Designing a minibinder against a C-type lysozyme inhibitor domain

The target is a C-type lysozyme inhibitor domain-containing protein from Thiolapillus brandeum, and the starting design is a helical minibinder of 79 residues.

Target sequence: MIRKGLPILALAALMGGCSAMPPARQIHYRCDNDYPLRVELDGQQARIHLHDRTLVLPRRPDMKGERYVSDDRQQLFLRKGDQAVLAVSAGHGILRCTEVP

Starting design: DEFEEELIEFIEGLSLDQLEQFIKSILKNGVENVTRREVYQLRMNGESFLDEYSGDPEKKRRVRRLFRLVREIRRRRAQ

In silico complex, binder last:
């Protein structure tokens, strides 16, 4: 098994899908009324940093685009291109956001 | 708009308590961020609750209050 050396050299490529989660990608948005939104995406969930709390929304891959929905469905984060929407039944209502550099 | 169908599905899934909180949040934080179709869906949720709660006067009063709030959303959007 060349086996052992090959897995080490190719490990980053071949074992890239193996157990490690990718590092979270950080995205900054400017939303309605200049509300700042910092979002971290790791392929499995979105962490959405609000002024008063952080939301952690699982990804739902069965829909078009990127859809992140809380288990109780009270919180929704949608992302497409540089546009995003955060909907929260208690608190912010609907925030429409544009990615900023 | 490109998120409207998913937002309508989100609204459809709200309970009466959640719908009440959501409508109040829209009024508090700005009505310009909802589309006409989404506002229509807020109203339709309320009508569905009136049918569901036909034997519950307290819940019917809550829904009628929500209709007043939805009318206020429409009024402010027209300004």
């Amino acid at each position: 098994m060349i086996r052992k050396g090959l897995p080490i050299l190719a490990l980053a490529a071949l074992m890239g899908g193996c157990s490690a989660m990718p590092p979270a990608r950080q995205i900054h948005y400017r939303c309605d009324n200049d509300y700042p939104l910092r979002v971290e995406l790791d392929g499995q969930q979105a962490r959405i940093h609000l002024h008063d709390r952080t939301l952690v929304l699982p990804r739902r891959p069965d829909m078009k685009g990127e859809r992140y929905v809380s288990d109780d469905r009270q919180q929704l984060f949608l992302r497409k291109g540089d546009q995003a929407v955060l909907a929260v039944s208690a608190g912010h209502g609907i925030l429409r956001c544009t990615e900023v550099p | 708009d490109e998120f409207e169908e998913e937002l309508i599905e989100f609204i459809e899934g709200l309970s009466l308590d959640q719908l009440e909180q959501f409508i109040k949040s829209i009024l508090k934080n700005g009505v310009e961020n909802v589309t006409r179709r989404e506002v229509y869906q807020l109203r339709m949720n309320g009508e569905s609750f009136l049918d569901e709660y036909s034997g519950d006067p307290e819940k019917k009063r809550r829904v009628r209050r929500l209709f007043r709030l939805v009318r206020e959303i429409r009024r402010r959007r027209a300004q």

The binder lies across the target's strands and neighbouring loops. Its first helix sets F3, L7 and F10 against a largely nonpolar surface that includes target L76, L78, V85 and A87. Its second helix follows the target loop from S89 to G93, while binder N33, V34 and E38 sit by target D32, I94 and R96.

All structures and binding changes described here are a computational model's predictions, not experimental observations. Each mutant is made from, and compared with, the best design so far, called the reference.

1. Problem: Binder F10, in the first helix, rests against target Q74, L76, A87 and S89. What does F10->L do? Solution: Predicted affinity decreases sharply. Leucine reaches only target L76, and binder F22 loses its contact with target V88 and its backbone hydrogen bond with S89. The smaller side chain probably cannot span this patch, which unsettles the neighbouring helix too.

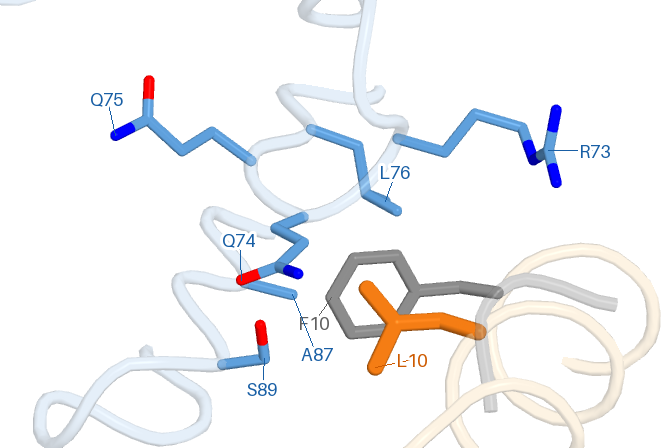
Binder F10->L beside target Q74, L76, A87 and S89, with the old side chain gray, the new one orange and target residues blue. Only one of the repeated predictions is pictured each time, with dashes for its possible hydrogen bonds; the text goes by what most predictions agree on, which may be fewer bonds.

2. Problem: Binder F3, early in the first helix, nestles among target L78, R79, K80, Q83, A84 and V85. How does F3->Y fare? Solution: The mutant scores below the reference. Tyrosine keeps target L78 and V85 and hydrogen-bonds to the K80 backbone, but leaves R79, Q83 and A84. Accommodating the hydroxyl seems to cost the ring its close fit.

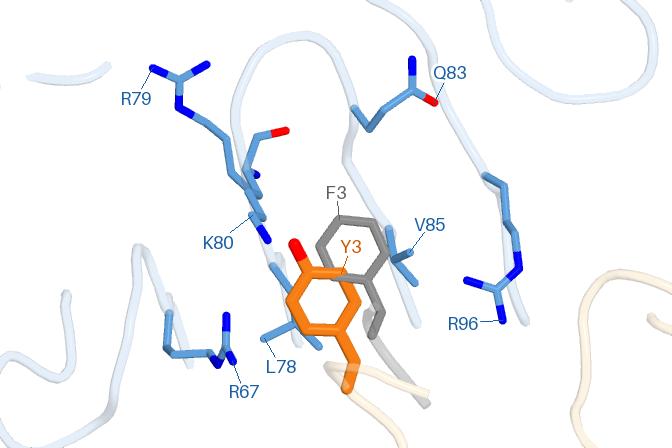
Binder F3->Y with target L78, R79, K80, Q83 and V85.

3. Problem: The side chain of binder N29, in the second helix, hydrogen-bonds to the backbone of target H92. What follows from N29->L? Solution: The predicted effect is negative. Leucine lies against target H92 but cannot make that bond. A polar side chain probably suits this stretch of loop backbone better.

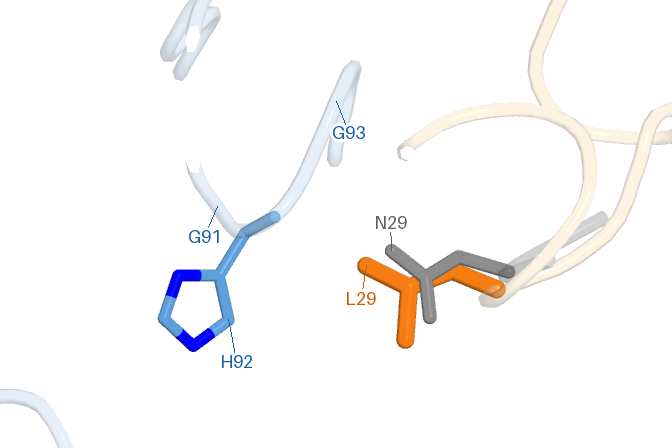
Binder N29->L with target G91, H92 and G93.

4. Problem: Binder E38, in the third helix, forms a salt bridge with target R96. What is the effect of E38->K? Solution: Predicted binding is far weaker, and the model cannot place the binder reliably. The reversed charge likely turns attraction to the arginine into repulsion.

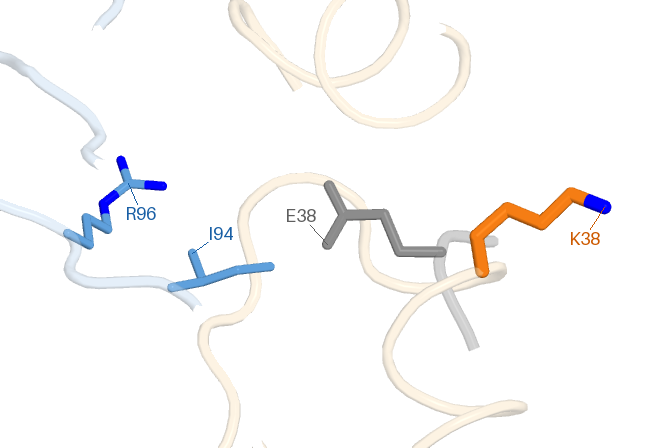
Binder E38->K with target I94 and R96.

5. Problem: Binder S25, in the second helix, donates a hydrogen bond to the backbone of target G91. How does S25->P compare? Solution: It is predicted to impair binding severely, and no dependable arrangement emerges. Proline has no hydroxyl for that bond and no backbone NH to sustain the helix, so both losses may contribute.

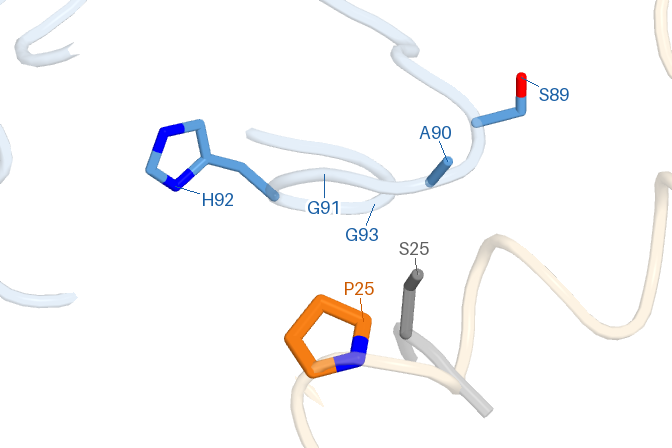
Binder S25->P with the target loop from S89 to G93.

6. Problem: The ring of binder F3 occupies the pocket between target L78 and V85, beside R79 and K80. What happens with F3->E? Solution: The mutant scores far below the reference, and its position on the target is uncertain. Despite the basic residues nearby, this pocket appears to need a nonpolar ring, and burying a carboxylate is costly.

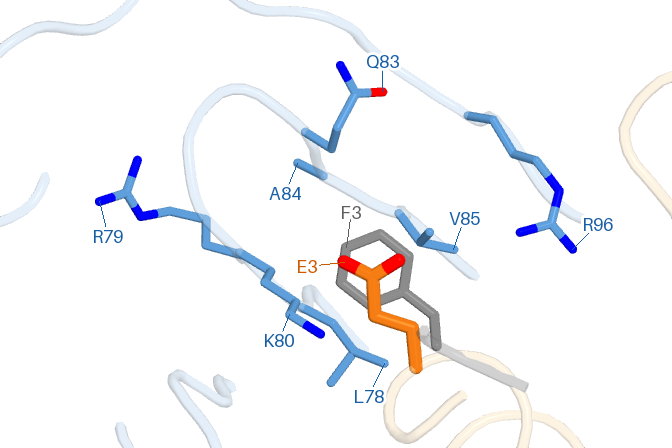
Binder F3->E with target L78, R79, K80 and V85.

7. Problem: Binder L7, in the first helix, leans on target V85. What does L7->F bring? Solution: The predicted effect is strongly negative. The ring meets target L76, A87 and I94 instead, while binder S25 loses its bond to target G91. New contacts appear elsewhere, but a rigid ring here probably wedges the binder out of its favoured position.

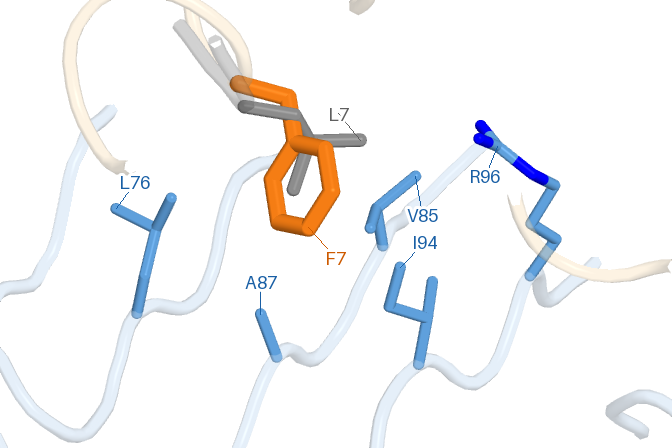
Binder L7->F with target L76, V85, A87 and I94.

8. Problem: Binder N33, in the loop after the second helix, touches target D32 and hydrogen-bonds through its backbone to target R96. How does N33->G fare? Solution: Predicted affinity decreases greatly, and the model finds no convincing way to seat the binder. Glycine removes the side chain and may make the loop too flexible to hold its backbone bond.

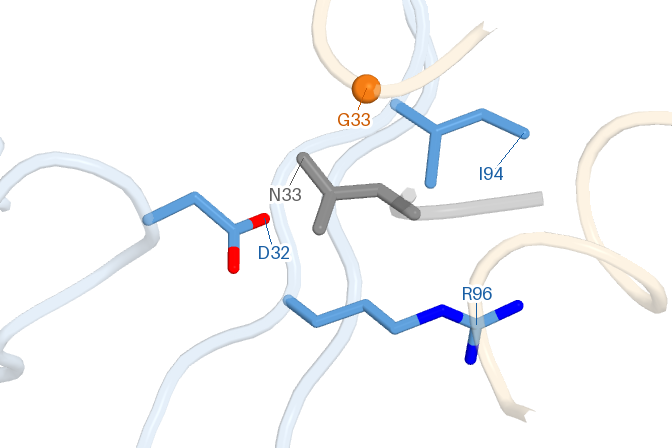
Binder N33->G, laid onto the earlier design's pose, with target D32, I94 and R96.

9. Problem: Binder E9, in the first helix, has no persistent contact with the target. What comes of E9->D? Solution: Predicted binding is essentially unchanged. Aspartate also stays unengaged, although binder Q21 now meets target A90. Shortening a free side chain while keeping its charge apparently matters little in this reference.

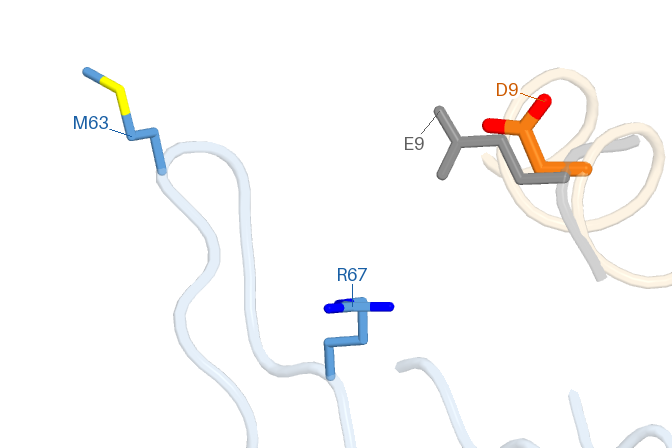
Binder E9->D with target M63 and R67.

10. Problem: Binder E6, in the first helix, forms a salt bridge with target R67 and lies against L78. What does E6->A do? Solution: Predicted affinity increases, and this mutant becomes the reference. Alanine only grazes target R67, L76 and L78. Binder E9 takes over the bridge to target R67, binder E2 pairs with target K80, and binder S25 bonds to the target S89 backbone. In exchange, binder D1 lets go of target R96 and binder N29 loses its hydrogen bonds. A small, helix-favouring residue may let the helix settle better while a neighbour supplies the charge.

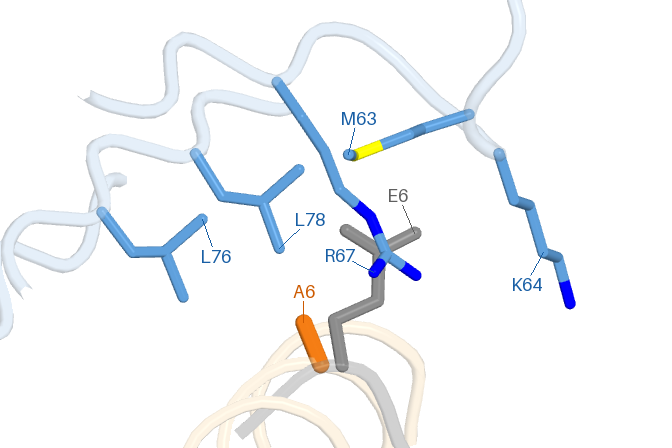
Binder E6->A with target R67, L76 and L78.

11. Problem: Binder Q21, in the second helix, just brushes target Q74, S89 and A90. With A6 in place, what is the effect of Q21->N? Solution: The mutant scores level with the reference and is not kept. Asparagine rests against target A90. This peripheral position seems to accept either amide.

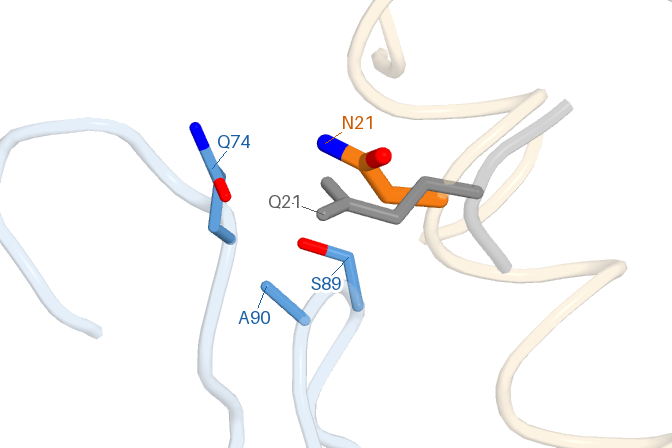
Binder Q21->N with target Q74, S89 and A90.

12. Problem: In the current reference, binder L7 lies against target I94. How does L7->H compare? Solution: Predicted binding is much weaker. Histidine touches target V85 and I94, but binder S25 loses its bond to target S89. As with phenylalanine, a flat ring seems to fit poorly here, and this one also brings polar atoms into nonpolar surroundings.

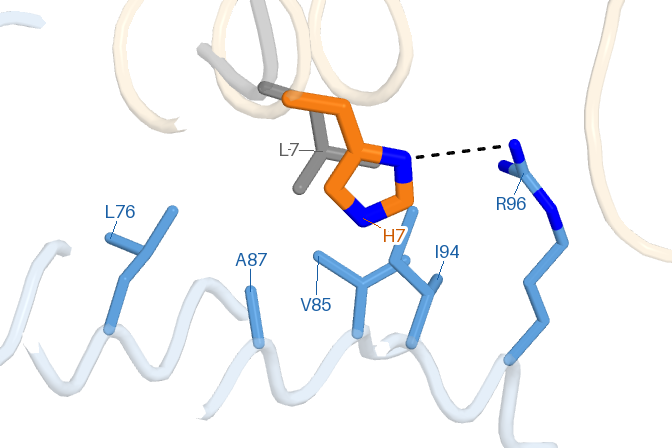
Binder L7->H with target L76, V85, A87 and I94.

13. Problem: Binder F22, in the second helix, covers target V88, S89, G93 and I94. What follows from F22->W? Solution: The mutation is predicted to impair binding. Tryptophan leaves target G93 and I94 for Q74 and A87 and hydrogen-bonds to the R73 backbone. Binder F10 loses target Q74 and Q75, and binder L7 loses target I94. The larger ring probably outgrows its site and intrudes on that of F10.

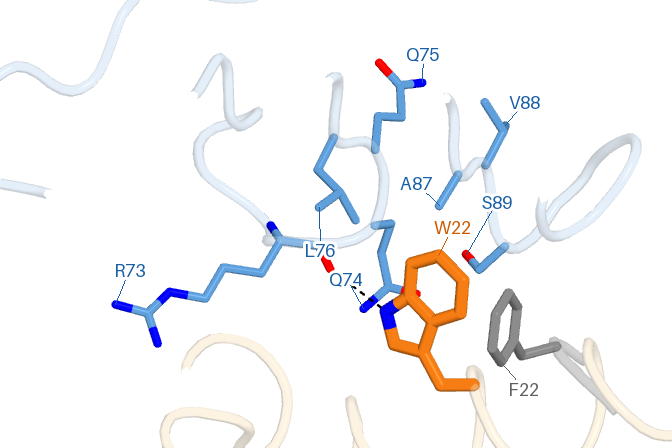
Binder F22->W with target R73, Q74, A87, V88 and S89.

14. Problem: The ring of binder F22 sits by target G93 and I94, as well as V88 and S89. What happens with F22->Y? Solution: The mutant scores far below the reference. Tyrosine keeps those contacts and forms a backbone hydrogen bond with target S89. Binder N33 gains a bond to target D32, but both it and binder V34 lose target I94. The hydroxyl may push the binder's loop away, though the contacts do not fully explain so large a drop.

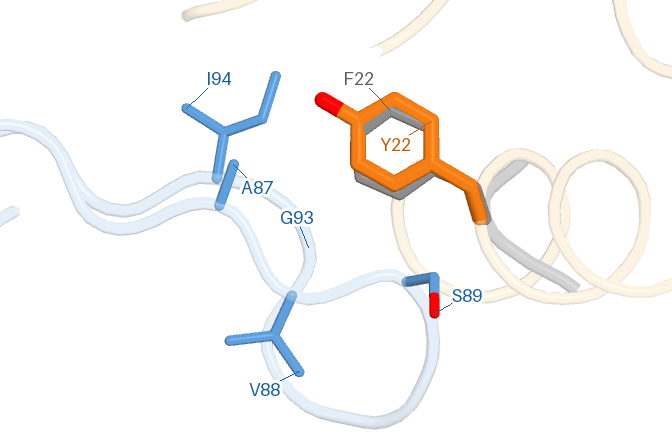
Binder F22->Y with target V88, S89, G93 and I94.

15. Problem: Binder F3 now contacts target L78, K80, Q83, A84 and V85. What does F3->L bring? Solution: The predicted effect is negative. Leucine keeps target L78, K80 and V85 but misses Q83 and A84, and binder S25 loses its bond to target S89. Nonpolar character alone seems insufficient, since phenylalanine's shape fills the pocket more completely.

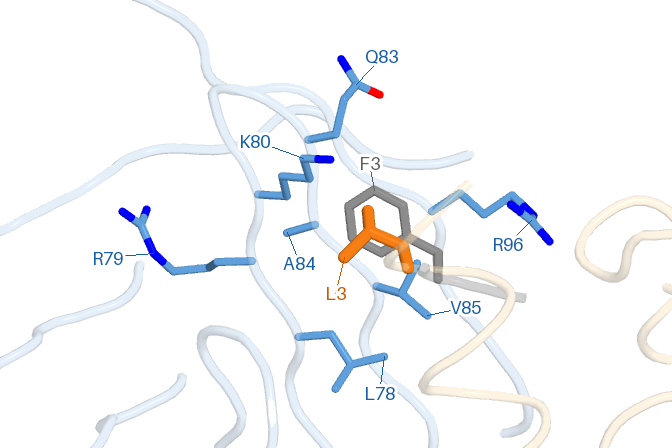
Binder F3->L with target L78, K80, Q83, A84 and V85.

16. Problem: In the current reference, binder F10 lies against target Q74, Q75, L76 and A87. How does F10->W fare? Solution: Predicted binding is stronger, and the mutation is kept. Tryptophan covers target Q74, L76, A87 and S89 and hydrogen-bonds to the R73 backbone. Binder A6 closes onto target R67 and L78, and binder L7 onto target L76, although binder F22 loses target V88. The broad ring probably fills the patch that leucine could not, while its NH finds a partner at the edge.

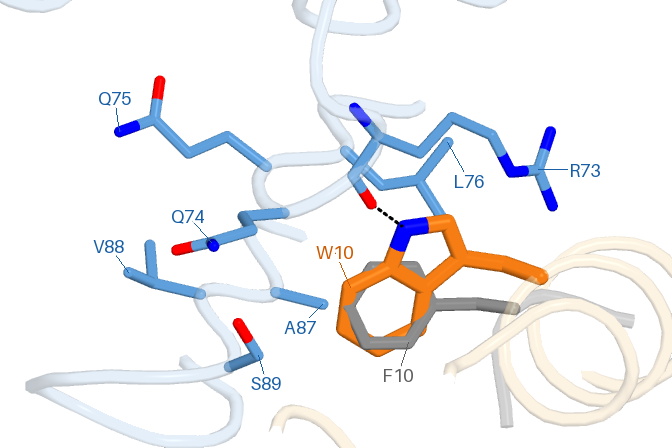
Binder F10->W with target R73, Q74, L76, A87 and S89.

The best design carries E6->A and F10->W. Its predicted binding is far stronger than that of the starting design, and the model is confident about its interface.

Final design: DEFEEALIEWIEGLSLDQLEQFIKSILKNGVENVTRREVYQLRMNGESFLDEYSGDPEKKRRVRRLFRLVREIRRRRAQ

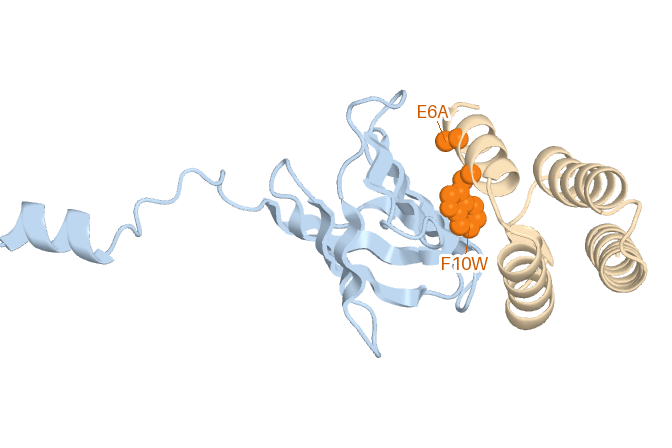
The final complex, with the target pale blue, the binder pale orange and the side chains that differ from the start shown as orange spheres.

The predictions favor a nonpolar core with closely matched shapes. Binder position 3 prefers phenylalanine between target L78 and V85, and position 7 prefers leucine against target L76, V85 and I94. Position 10 does best with tryptophan, spanning target L76 and A87 and bonding to the R73 backbone. Position 22 prefers phenylalanine by target S89, G93 and I94, and position 6 does better with alanine than glutamate.

Around this core, the predictions favor keeping binder S25 and N29 to hydrogen-bond with the backbone of the target's S89 to G93 loop, N33 beside target D32, and acidic E38 opposite target R96. Binder E2 and E9 also pair with target K80 and R67 in the final model, though neither bridge is tested directly. Binder position 21 tolerates either amide.

The changes to avoid, according to the model, are a charge, hydroxyl or smaller side chain at binder position 3, a ring at 7, a smaller residue at 10 and a larger ring at 22. Proline at 25, leucine at 29, glycine at 33 and a positive charge at 38 are likewise predicted to weaken binding.